Mutations at the interface of a minibinder and a universal stress protein

The target was a universal stress protein from Actinomycetota, with the sequence: MPRYLVVANQTLGGQALLDRLEEGASEGSCSIHVLVPASADPTDVFHDEDADVRLAEKRLAKALERFDDLDATVTGEVGDHRAADAVGDVLRRGEEFDRIIVSTLPAGVSRWLRLDLLSQIERTADIPVELIVSEERPIRDG

The starting design was a 73-residue minibinder: SEELFLRMMAAFDMAQRTGDEYYFRIFLNLLKEYVEALAKSDDPEDKEMYEDFRNFYYKQVGKYEEYKARKNQ

The two are predicted to dock like this:
């Protein structure tokens, strides 16, 4: 049974991510673990930690509700504000994943920073990493 | 240049790890230099990167101003 680690914040409500997860689920039983870094924007250096965690928790809750219709076991957690550290924390627990999906916005320089993240993951884990670029679909309060 | 880009990314990584204004200001200075270098380049790839990194610079300045405003409250 394939196990997916999904790393996303702002794009959790995006159609591109949902479409990709539906594709994975349709190929047979799978499990999906959603990891939401506690910083919505990977370019953030300064942030309100409490507000970022609350937003990440809201986005996770809505995502889990939205993904309830997938033919898959879905779990999730909020992680560190740095996506690389959040992924590292999960992998250090000894959980095995078959694929890591990183979902992100199509904005300019953010792409370059995400490629650096993918490289960091690939150097520390022997797991295929896939990038999904979504149009901005913020999960608003409601 | 590639060396300037690598120094910029190292400063960014340290700023993000620590939340320290010291590293963020180093990052902003290097990013500004990088944007200026891209603006002077005749390389078509650098012209495309210029728009992305110029927008990135303005975004980071804006986020820094927001941070300072919150800190004063």
């Amino acid at each position: 049974m394939p196990r997916y680690l999904v790393v996303a914040n702002q794009t959790l409500g995006g159609q591109a991510l949902l479409d990709r997860l539906e594709e994975g689920a349709s190929e047979g039983s799978c499990s999906i673990h959603v990891l939401v870094p506690a910083s919505a924007d990977p370019t953030d250096v300064f942030h309100d930690e409490d507000a970022d965690v609350r937003l990440a928790e809201k986005r996770l809750a809505k995502a889990l509700e939205r993904f309830d219709d997938l033919d898959a076991t879905v779990t999730g957690e909020v992680g560190d504000h740095r996506a690389a550290d959040a992924v590292g924390d999960v992998l250090r627990r000894g959980e095995e994943f078959d694929r890591i999906i990183v979902s992100t916005l199509p904005a300019g320089v953010s792409r370059w920073l995400r490629l650096d993240l993918l490289s960091q993951i690939e150097r520390t884990a022997d797991i295929p990493v896939e990038l999904i670029v979504s149009e901005e679909r913020p999960i608003r309060d409601g | 240049s590639e060396e300037l880009f690598l120094r910029m990314m190292a400063a960014f990584d340290m700023a993000q790890r620590t939340g320290d204004e010291y590293y963020f200001r180093i990052f902003l200075n290097l990013l500004k230099e990088y944007v200026e270098a891209l603006a002077k380049s005749d390389d078509p790839e650098d012209k495309e990167m210029y728009e992305d990194f110029r927008n990135f610079y303005y975004k980071q300045v804006g986020k820094y101003e927001e941070y300072k405003a919150r800190k004063n409250q």

All structures and binding effects described here were predicted by computation, and none was measured.

The first step, K63R, changed a lysine in binder helix 3 that formed salt bridges with target Asp41 and Asp44. Should the binder carry this mutation, its affinity was predicted to hold steady, so the starting design remained the reference. Arginine kept both bridges and added hydrogen bonds to target Thr43, but binder Gln16 and Lys59 lost hydrogen bonds to the same loop, which probably offset the gain.

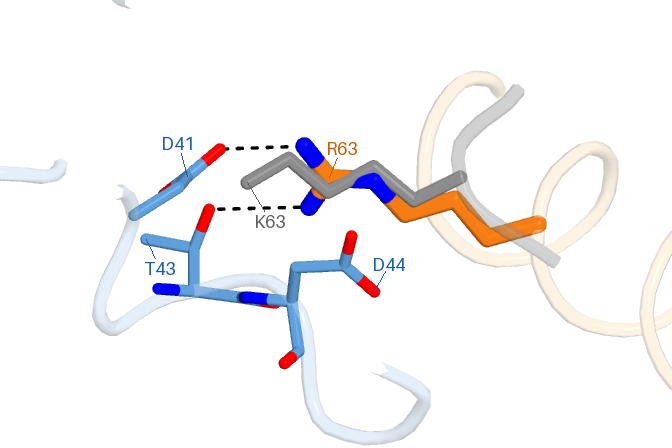
K63R beside target Asp41, Thr43 and Asp44, with the old side chain in gray, the new one in orange and target residues in blue. Throughout, dashed lines are the polar contacts of just the one model drawn; a bond that most other predictions lack is treated as absent in the text.

Y64F removed the hydroxyl from a helix 3 tyrosine that lay against target Phe46. Applied to the reference, it yielded a binder of equivalent predicted affinity and was not retained. Phenylalanine made the same contact, suggesting that the hydroxyl contributed little.

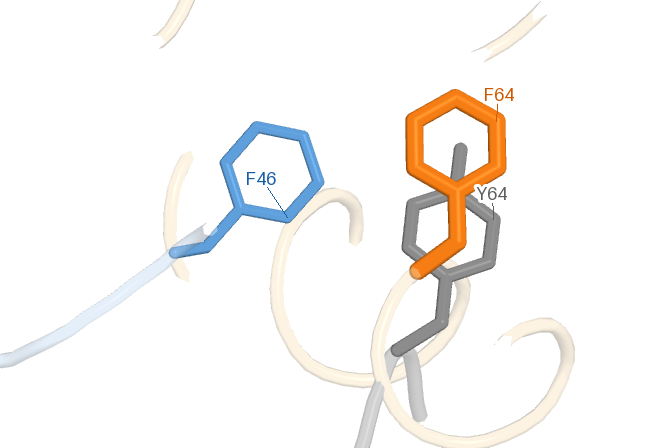
Y64F beside target Phe46.

F56D placed an acid in helix 3 where phenylalanine had rested on target Thr43 and Val109. Introducing it left the computed affinity about the same, and the reference stood. Aspartate hydrogen-bonded to target Ser110, which may have compensated for the lost packing.

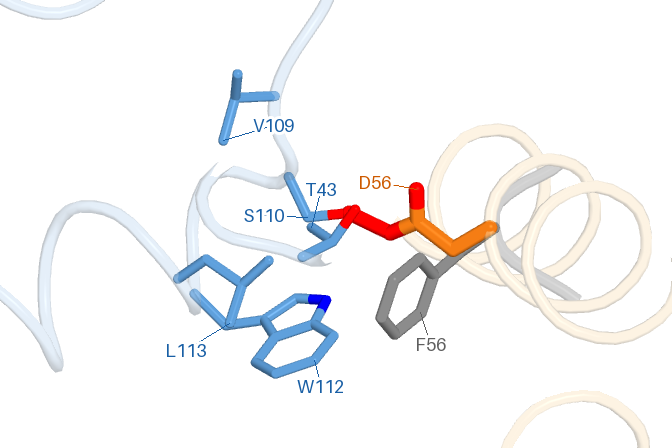
F56D among target Thr43, Val109, Ser110, Trp112 and Leu113.

F24G removed a helix 2 side chain that packed against target Val45 and Phe46. With this mutation, affinity was predicted to rise greatly, and the variant became the reference. Glycine itself scarcely reached either residue, but binder Phe27 now met target Val45, and binder Leu28 met target Phe46. Binder Lys59 gained a salt bridge to target Asp44, although it and its neighbor Gln60 lost hydrogen bonds to target Thr43. The bulky ring had probably kept the target loop from settling against the rest of helix 2.

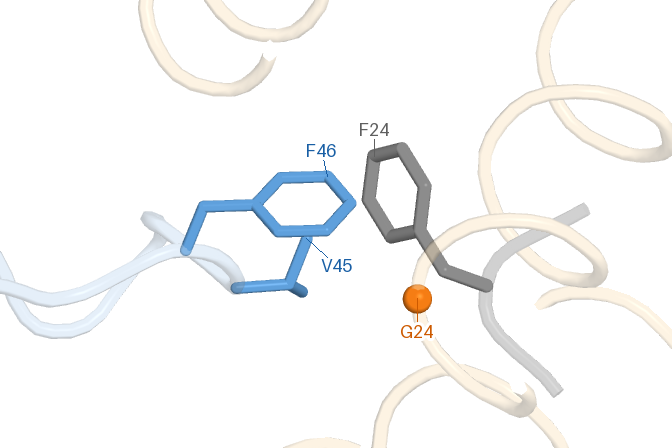
F24G beside target Val45 and Phe46.

E21R reversed the charge of a helix 2 glutamate that only grazed target Phe46. Applied to the new reference, it yielded a looser predicted binder and was discarded. Arginine found no lasting partner on the target, and the contacts did not explain the decline.

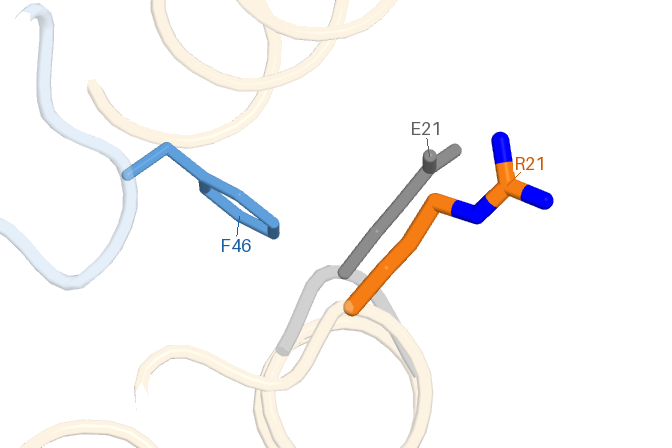
E21R near target Phe46.

M49A shortened a helix 3 methionine that leaned on target Trp112. Introducing it kept the modelled affinity level, and the reference was unchanged. Alanine made no stable contact, but binder Met8 and Met9 now packed against that tryptophan, with Met9 leaving target Leu113. Helix 1 apparently made up for the missing side chain.

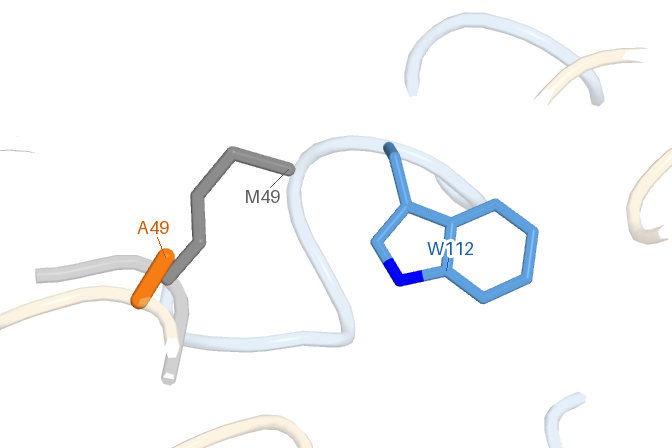
M49A beside target Trp112.

M49K put a lysine in place of the same methionine on target Trp112. Should the binder carry it, affinity was expected to stay much the same, and methionine was kept. Lysine also lay against the tryptophan, presumably using its aliphatic stem. Together with the alanine variant, this suggested a tolerant position.

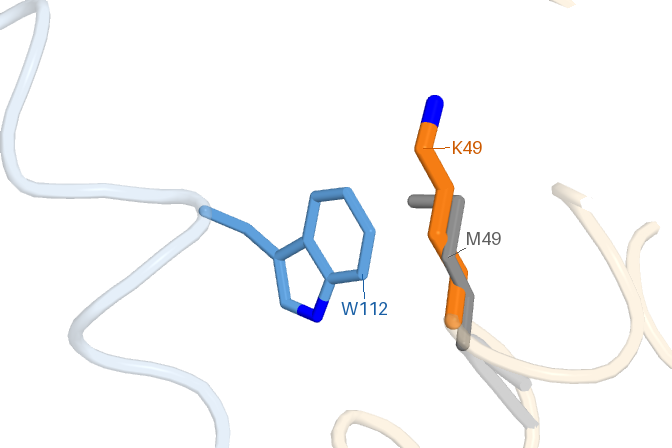
M49K beside target Trp112.

L28W enlarged the helix 2 leucine that contacted target Phe46. Applied to the reference, it yielded a far weaker predicted binder and was rejected. The complex could not be modelled with confidence, so no new contacts could be assigned. One possibility was that the indole was too large for the space leucine had filled.

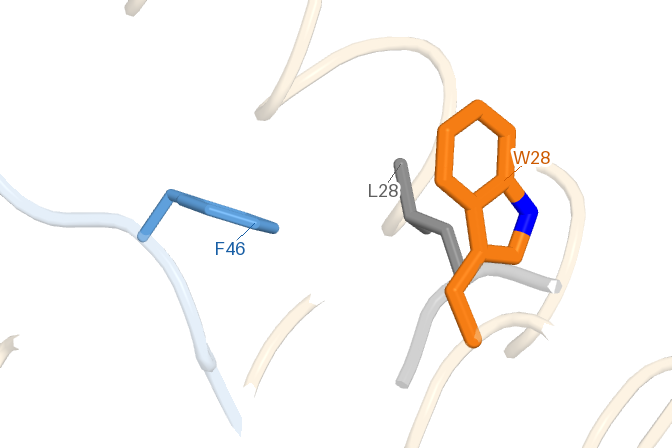
L28W with target Phe46.

R70D replaced a helix 3 arginine that hydrogen-bonded to the backbone of target His47 and both packed and formed a salt bridge with target Asp48. Introducing it lowered the predicted affinity, so arginine stayed. Aspartate lost those interactions and brought a negative charge close to target Asp48, probably turning attraction into repulsion.

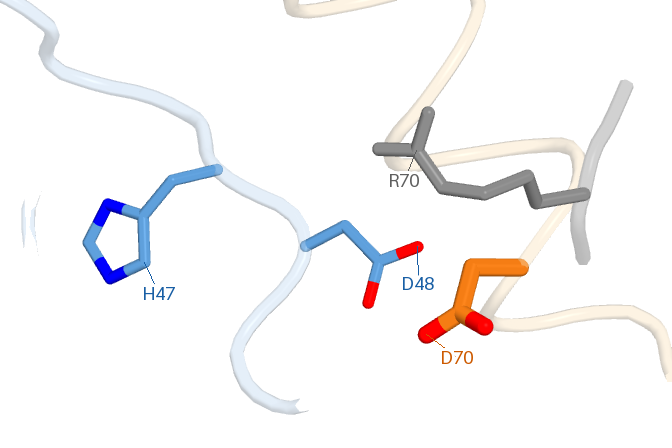
R70D beside target His47 and Asp48.

E45K reversed the charge of a helix 3 glutamate that brushed target Trp112. With lysine there, affinity was predicted to hold steady, and the mutation was not adopted. The new side chain had no persistent target contact, so the position seemed peripheral in this reference.

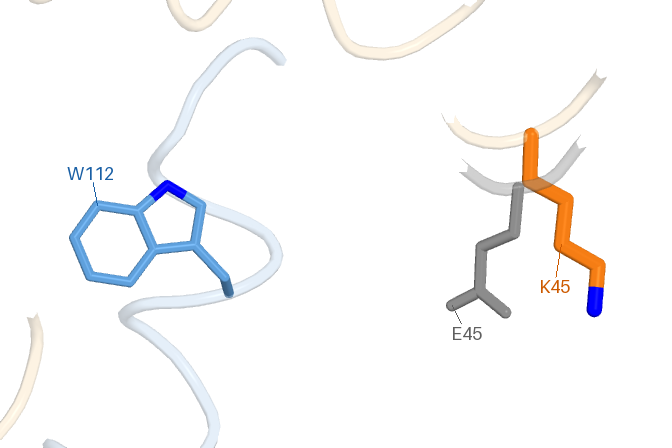
E45K near target Trp112.

Y67K exchanged a helix 3 tyrosine, packed against target Phe46, for lysine. Applied to the reference, it yielded a much looser computed binder and was dropped. Lysine only skimmed target His47. Elsewhere, binder Gln16 and Arg70 lost hydrogen bonds to target His81 and His47, respectively, and binder Arg17 left its packing on target Arg82 and approached the like-charged target Arg123. New packing of binder Met9 on target Asp116 and binder Gln60 on target Asp44 evidently did not compensate. The aromatic contact probably helped to position the wider interface.

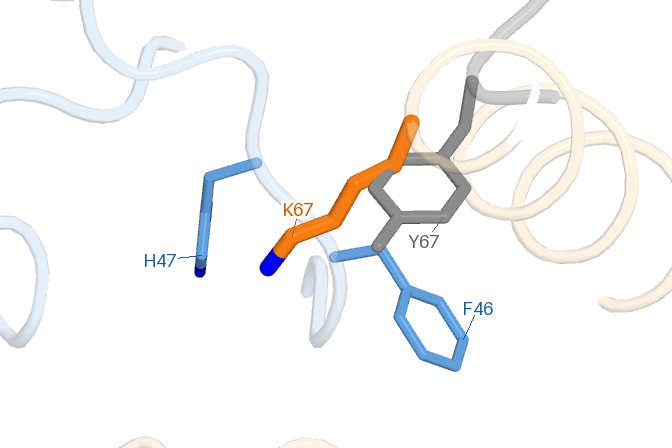
Y67K beside target Phe46 and His47.

F27Q substituted a polar amide for the helix 2 ring that covered target Val45. Introducing it reduced the modelled affinity, and phenylalanine was retained. Glutamine still touched the valine, but binder Gln16 lost its hydrogen bond to the backbone of target Pro42. An amide was probably a poorer partner for the nonpolar valine than a broad hydrophobic ring.

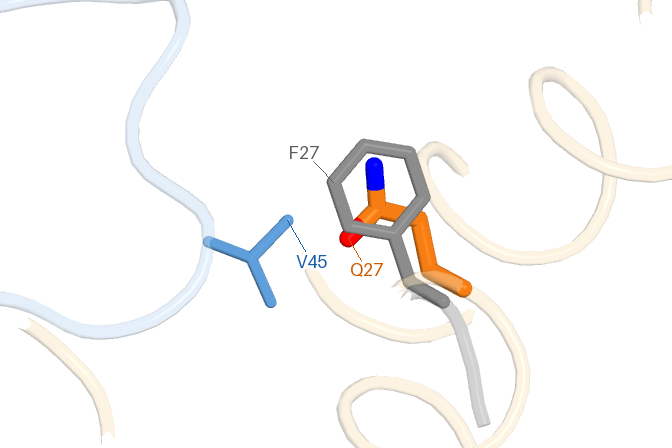
F27Q beside target Val45.

R17E changed a helix 1 arginine that lay against target Arg82 despite their shared charge. Should the binder carry glutamate there, its affinity was expected to remain level, and the reference stood. Glutamate made no lasting target contact, the backbone of binder Gln16 lost its hydrogen bond to target His81, and binder Asp52 gained packing on target Val109. Relief of repulsion may have been balanced by the lost contacts.

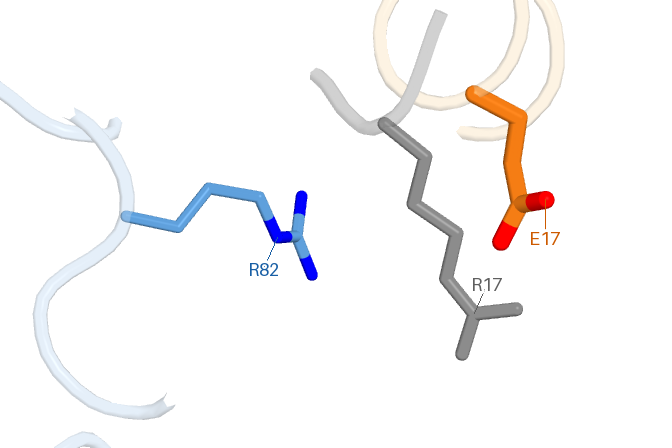
R17E near target Arg82.

F53I replaced a helix 3 phenylalanine that touched target Val109 and Trp112. Applied to the reference, it yielded a binder predicted to be equivalent and was not carried forward. Isoleucine kept only the valine contact, and binder Gln60 lost a hydrogen bond to the backbone of target Val45. However, binder Met8 and Met9 again met target Trp112, and binder Asp13 hydrogen-bonded to target Gln120, so the changes probably cancelled.

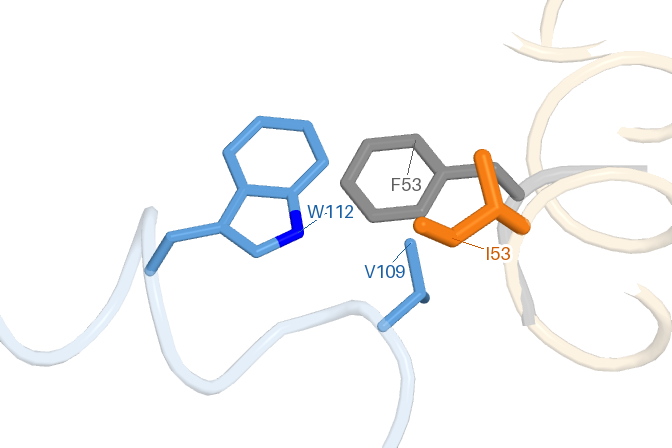
F53I beside target Val109 and Trp112.

E21W put a large aromatic residue in place of the helix 2 glutamate at the edge of target Phe46. Introducing it lowered the predicted affinity, and it was set aside. Both the tryptophan and binder Lys63 gained packing on target Phe46, so the contacts did not account for the loss. Since arginine had also done worse, the position may have favored a smaller side chain or a negative charge, which often stabilizes the start of a helix.

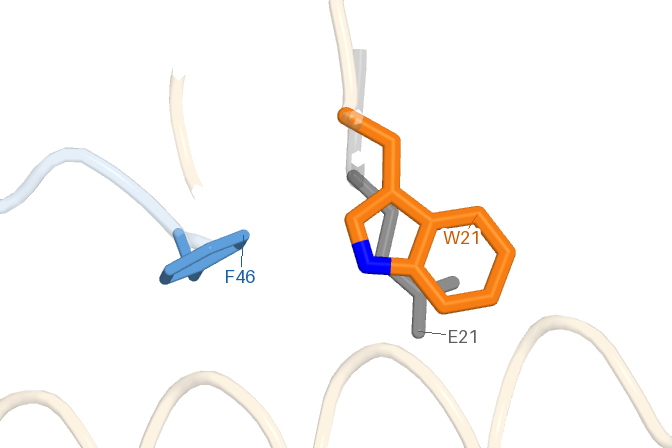
E21W near target Phe46.

F56W enlarged the helix 3 ring that rested on target Thr43 and Val109. With this mutation, affinity was predicted to rise greatly, and the variant became the reference. Tryptophan kept both contacts, reached target Leu113 and hydrogen-bonded to the backbone of target Thr43. Binder Glu45 also gained packing on target Trp112, while binder Arg70 lost its salt bridge to target Asp48. Whereas aspartate had traded packing for a hydrogen bond in the starting design, the indole supplied both, which probably explained its advantage.

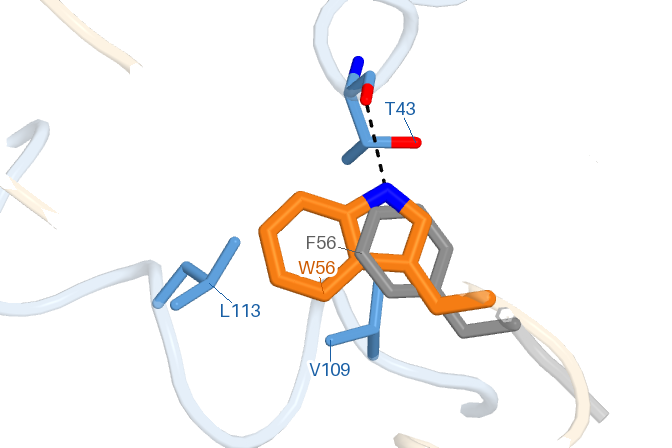
F56W among target Thr43, Val109 and Leu113.

The best design carried F24G and F56W, had a confidently modelled interface, and was predicted to bind far better than the starting design: SEELFLRMMAAFDMAQRTGDEYYGRIFLNLLKEYVEALAKSDDPEDKEMYEDFRNWYYKQVGKYEEYKARKNQ

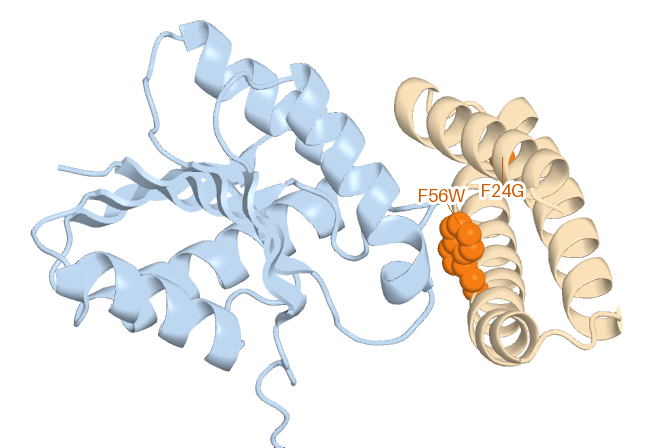
The whole final complex, with the target in pale blue, the binder in pale orange and the changes F24G and F56W as orange spheres.

Overall, the predictions favored a binder that enclosed target Val45 and Phe46 in nonpolar side chains without crowding them. Binder Phe12, Ala15 and Phe27 surrounded the valine, while binder Leu28, Tyr64 and Tyr67 met the phenylalanine. Glycine was much preferred to phenylalanine at binder position 24, and either ring tested served at 64. Tryptophan at 28 and lysine at 67 were the changes most to be avoided, followed by glutamine at 27 and arginine or tryptophan at 21.

The predictions also favored tryptophan at binder position 56, where it joined the backbone of that loop to the hydrophobic patch at target Val109 and Leu113. Basic residues at binder positions 59, 63 and 70 suited target Asp41, Asp44 and Asp48, and an acid at 70 was disfavored. Binder Asp13 paired with target Arg82 and binder Gln16 hydrogen-bonded to the loop backbone, although neither was varied. Binder positions 17, 45, 49 and 53 tolerated the substitutions tried, with no predicted gain.